Q: The target is DndE, a DNA sulfur modification protein from Pseudomonas: MIDRVRLTAAAKNQLITIKKRTGIVHYNSICRHAMCISLSASSDLVVERLSFSEGLEIDWSVLTGGNEELYINIIKASLGKEDVSEELLKDMATAHIHRGLSYIFSRPDNELFSSALLG

The starting design is a 91-residue minibinder: MEEDIIDFLEDLLKFNFDEEEFENEEEFKTLKSVLKDFKKLLRKLLEEYVKKIKEGKNSFEEELKGSELELLYKIIKKFVKKYFKKKKKKK

A model of the two together, with the target as the first chain:
């Protein structure tokens, strides 16, 4: 359903910085964790218009570590719907990843991947 | 921690719920699908984790895997709680 996710130039820079701060080898691991942090947050997701100029694209299979259906179904559950358009699924996944990256980027180094955002 | 994590994951693998407790069939089906996919991932990770846990690596990569499992569990709990609240008029 989702083939790839696009990141803004700002999110790409956040990702580069997070990778540098942590020594984590792969961007996909950071993005996947970001998505989970955002999905677990109690705050409602605010969908914004995004510009992907000079950003980054990541294959969905790479991002999810081969667990594509799991994360698709998690997004559907977050919406309370089984029938969700491909476009809405991609938009929600993208928004969650961007919100999660912003959360991680804002944290001090000793709390980068804390699950403490859960309410 | 290692044995406690394995016990925790096995308890989670046994977790289930009945469709008849929920009036909203679509939300039940979605949650059931999430649980099925999560259990599949959990079995794969459990096998890998048992093999790797005694090597004692403490990189961000290994912390990330543990954190991901914890987050997924919290997400599932959040969705179970959400569906339960949506049945506010279940009586």

How does it sit?

A: Its second helix lies along target residues E69 to A77, while its third crosses target R32, H33, C36 and S40 and reaches F113. All structures and effects on binding here are a model's plausible guesses, not measurements.

Q: Trial 1 swaps V to A at binder position 80. Does that raise, lower or preserve binding?

A: It is predicted to preserve it. Neither residue at this third-helix position keeps contact with the target. The starting design remains the current lead.

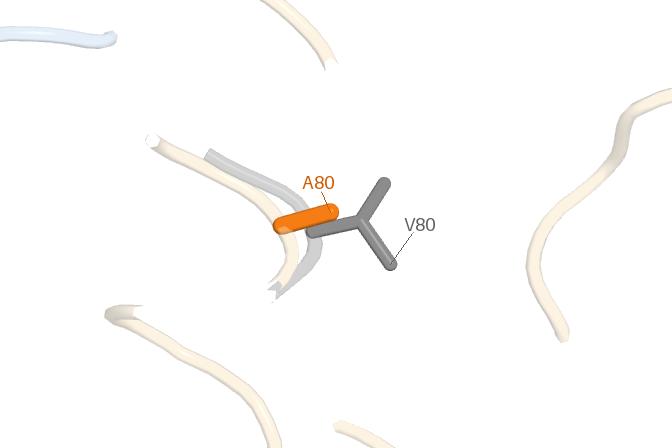
V to A at position 80, old side chain gray and new orange, with no target residue (blue in other close-ups) near enough to draw. Here and below, any dashes link polar atoms that lie close in one sampled model; the text follows the consensus of the predictions, so the two can differ.

Q: Is the variant with F to V at position 60 and E to K at 68 the better binder?

A: No, predicted far worse, with no reliable placement. In the lead's third helix, F60 rests on target T22 and I24, and E68 forms a salt bridge with target R32. Lost packing or repulsion from R32 could be responsible.

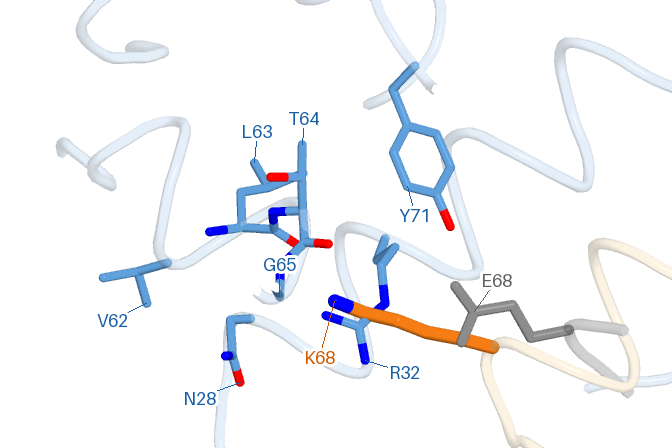
E to K at position 68, overlaid on the earlier pose, near target R32 and Y71.

Q: Rate L to Y at position 41 with E to S at 70.

A: Neutral, most likely, so neither is kept. Binder Y41, in the second helix, adds target N67 to leucine's contact with L70. Binder position 70 goes from grazing target S115 to resting on A116, but binder Y83 loses a hydrogen bond.

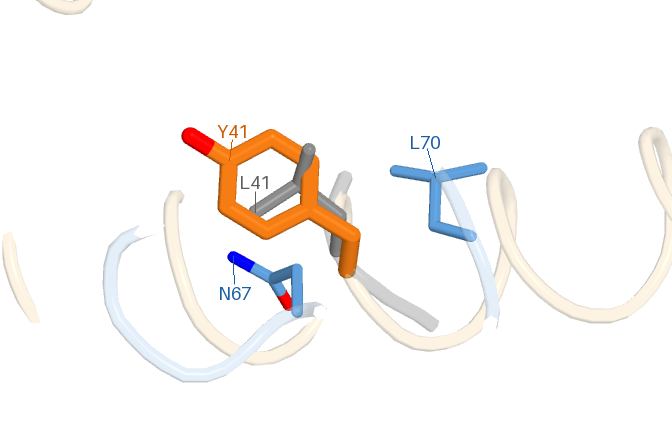
L to Y at position 41, with target N67 and L70.

Q: Relative to the current lead, is F to K at position 38 tighter or looser?

A: Far looser, by prediction, with no dependable pose. Binder F38 only brushes target L70, so its ring may instead support the binder's own fold from the second helix.

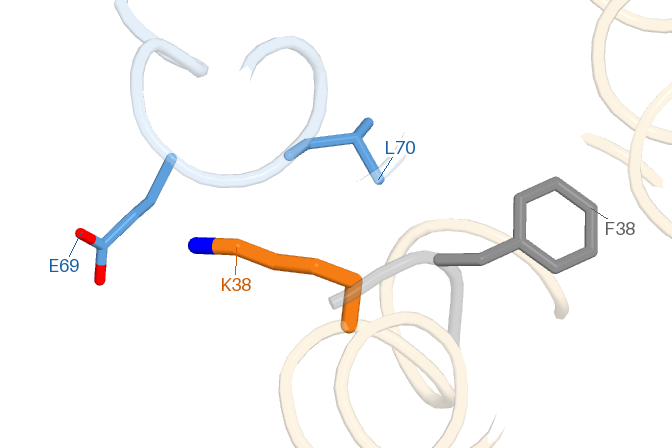
F to K at position 38, with target E69 and L70.

Q: Would dropping F to T at position 79 mean missing a better binder?

A: No, it is expected to bind about the same. Binder F79 lies against target A77 and S78, whereas threonine scarcely reaches A77. That third-helix packing seems dispensable, though the lead stays unchanged.

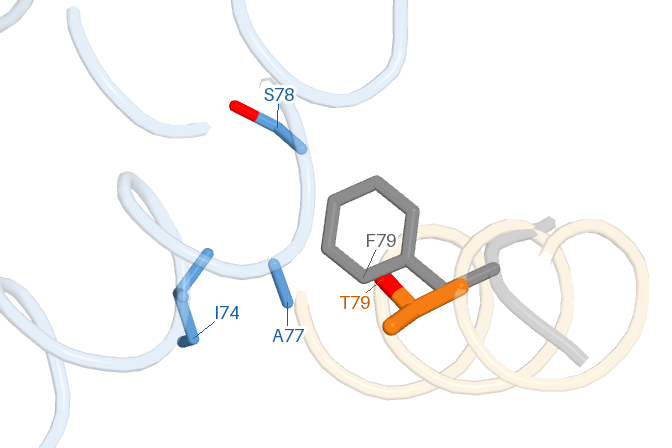
F to T at position 79, with target I74, A77 and S78.

Q: Is the interaction likely to be reinforced by E to V at position 27 with L to A at 72?

A: No, likely undermined, and the modelled pose is uncertain. In the lead, E27 skims target G80 and L72 sits against target C36. Shrinking leucine may leave a gap, but the trial cannot separate the swaps.

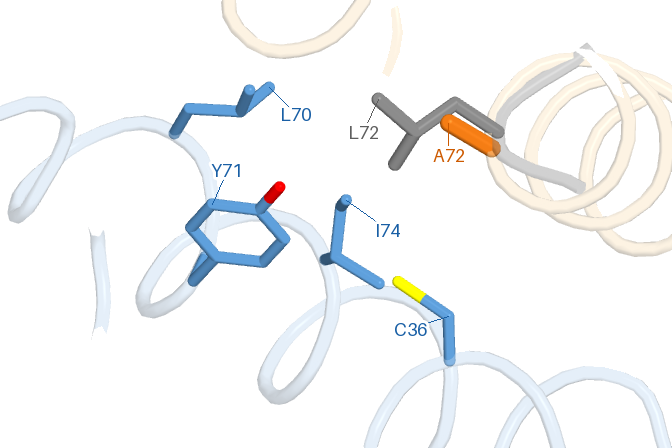
L to A at position 72, with target C36, L70, Y71 and I74.

Q: Does E to M at position 68 raise, lower or preserve binding?

A: It preserves predicted binding, and the lead stands. Methionine still lies against target R32 but gives up the salt bridge and a hydrogen bond to target Y71, suggesting neither is essential.

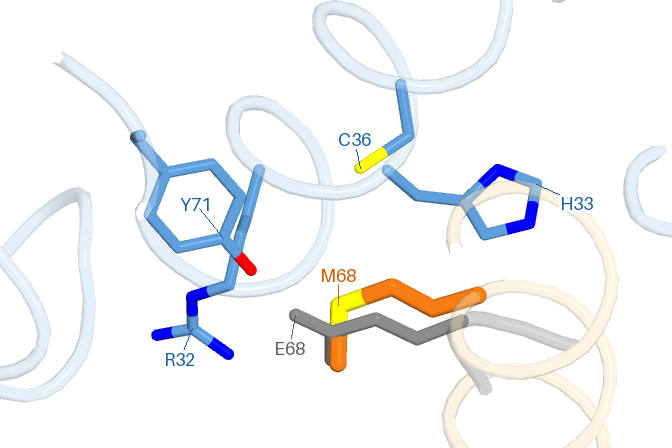
E to M at position 68, with target R32, H33, C36 and Y71.

Q: Is the variant with S to I at position 67 the better binder?

A: Yes, predicted better, and it becomes the current lead. This third-helix serine hydrogen-bonds to the backbone of target F113, while isoleucine nestles against target H33, F113 and L117. Covering that largely nonpolar patch probably outweighs the lost bond.

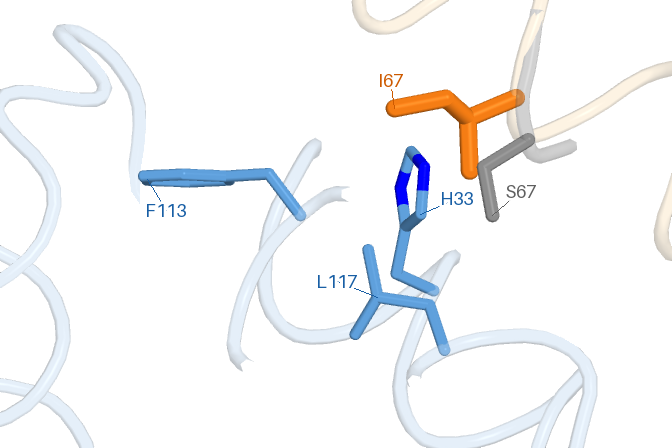
S to I at position 67, with target H33, F113 and L117.

Q: Rate T to I at position 30 with E to G at 70.

A: Beneficial, the model suggests, and both carry forward. In the second helix, threonine touches target N73 and A77, whereas isoleucine spans K76, A77, K81 and E82, plausibly against their nonpolar carbons. Binder E26 also gains contacts. Position 70 has no lasting contact either way, but glycine may still contribute.

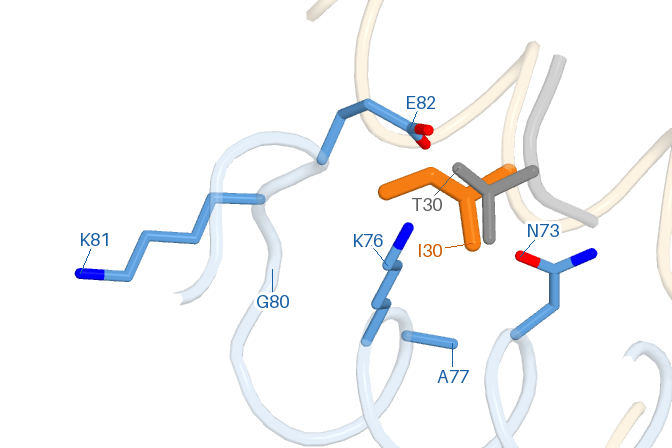
T to I at position 30, with target K76, A77, K81 and E82.

Q: Against the current lead, is E to Q at position 68 tighter or looser?

A: Neither; computed affinity is about level, so the lead stays. A hydrogen bond and packing with target R32 replace the salt bridge, apparently an even trade.

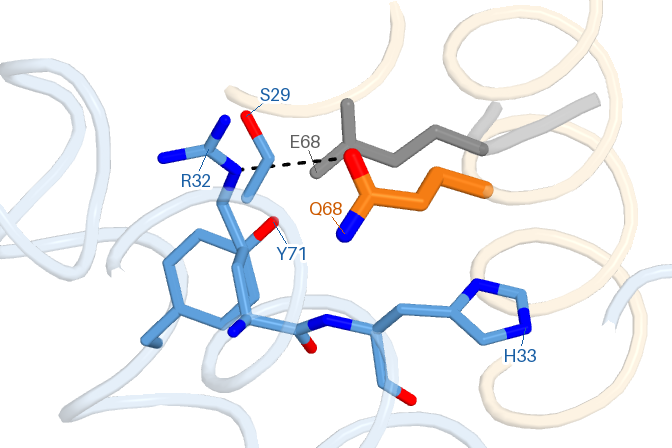
E to Q at position 68, with target S29, R32, H33 and Y71.

Q: Would dropping the variant with I to T at position 30 and E to D at 68 mean missing a better binder?

A: No, drop it; predicted binding declines. Threonine hydrogen-bonds to target E82 but no longer covers K76 and K81. The shorter aspartate leaves target R32 for H33 and C36. Either change could account for the decline.

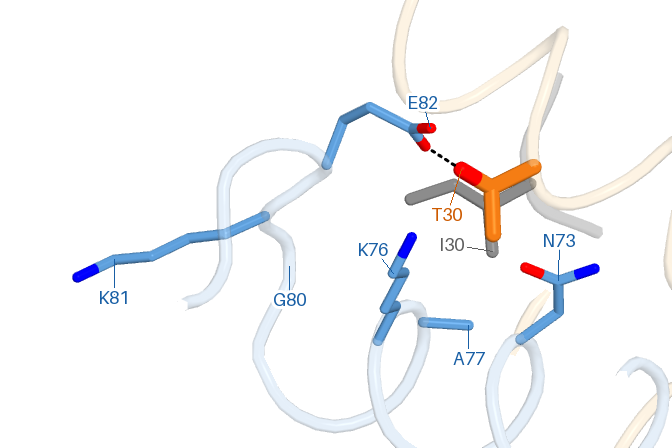
I to T at position 30, with target N73, A77, K81 and E82.

Q: Is the interaction likely to be reinforced by E to Q at position 68 with I to T at 75?

A: Yes, reinforced in the prediction, and both join the current lead. Glutamine trades the salt bridge for hydrogen bonds to target R32 and H33. Farther along the third helix, isoleucine touches target C36, L39 and S40; threonine keeps L39 and hydrogen-bonds to the S40 backbone. Since glutamine alone is neutral, the gain presumably comes from threonine or the pairing.

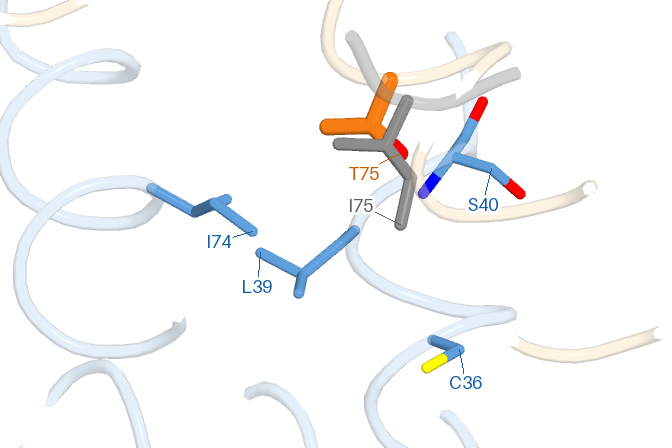
I to T at position 75, with target C36, L39 and S40.

Q: Does F to N at position 38 raise, lower or preserve binding?

A: It sharply lowers predicted binding. Asparagine touches target L70 more than phenylalanine does, yet binder D37 loses that same residue, and binder L71 loses target L117 and L118. This again hints at a structural job for the ring.

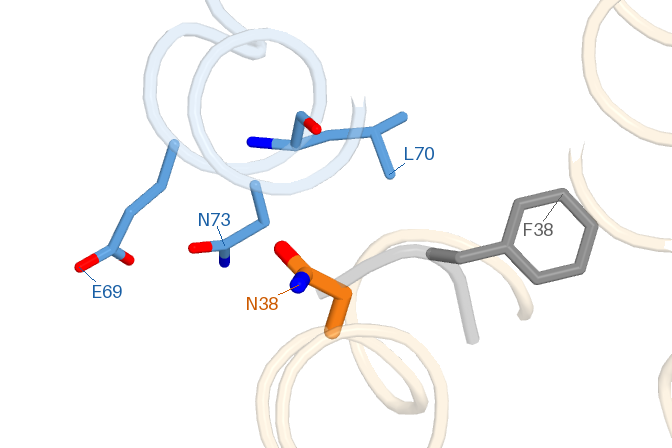
F to N at position 38, the old binder overlaid on the new pose, near target E69, L70 and N73.

Q: Is the variant with L to A at position 69 the better binder?

A: Yes, predicted better, making it the current lead. Neither residue at this third-helix position steadily touches the target, so the contacts don't explain the gain.

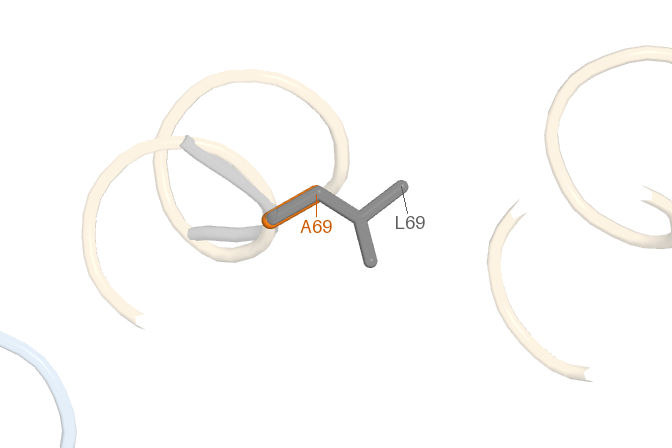
L to A at position 69, with no target residue near enough to draw.

Q: Rate L to K at position 72.

A: Very harmful, most likely, with no convincing modelled pose. The lead's L72 fits against target C36 and Y71, where lysine would probably bury an unpaired charge.

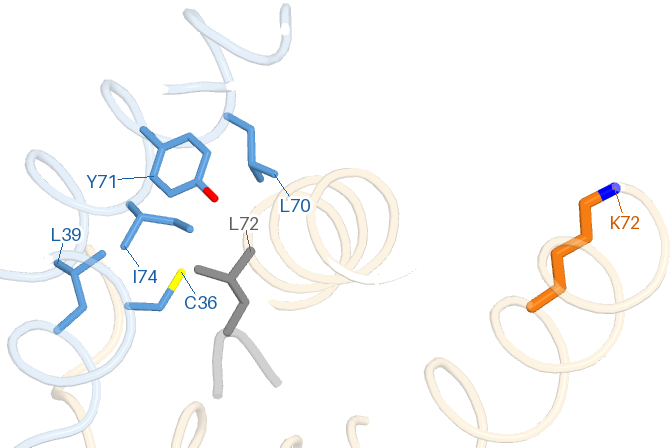
L to K at position 72, overlaid on the earlier pose, near target C36, Y71 and I74.

Q: Relative to the current lead, is L to I at position 71 tighter or looser?

A: Neither; expected affinity is about the same, so leucine stays. Both reach from the third helix to target C36 and I37, and isoleucine adds H33. Their similar nonpolar bulk seems to serve equally.

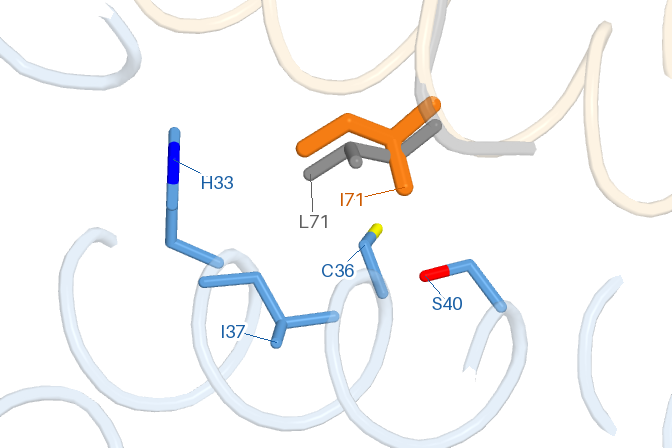
L to I at position 71, with target H33, C36 and I37.

Q: Which design is best overall?

A: This one, predicted to bind far better than the start: MEEDIIDFLEDLLKFNFDEEEFENEEEFKILKSVLKDFKKLLRKLLEEYVKKIKEGKNSFEEELKGIQAGLLYKTIKKFVKKYFKKKKKKK

It carries I30, I67, Q68, A69, G70 and T75.

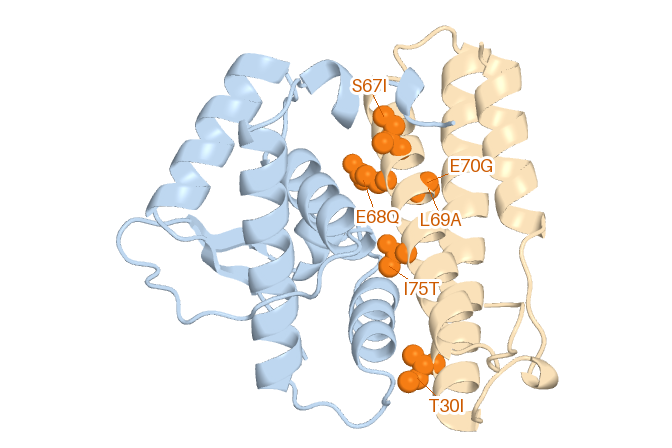
The final complex, target pale blue and binder pale orange, with changed side chains as orange spheres.

Q: What does this target want from a binder?

A: The predictions favor nonpolar packing from the third helix: isoleucine at 67 against target H33, F113 and L117, leucine or isoleucine at 71, and leucine at 72 by target C36. Alongside, they favor hydrogen bonds from binder Q68 and T75 together, and second-helix I30 near target A77, a gain seen only with binder G70. They also prefer binder F38 and A69, despite little direct contact. They argue against polar residues at 38, lysine at 72 and, less certainly because these come in paired swaps, alanine at 72 and lysine or aspartate at 68.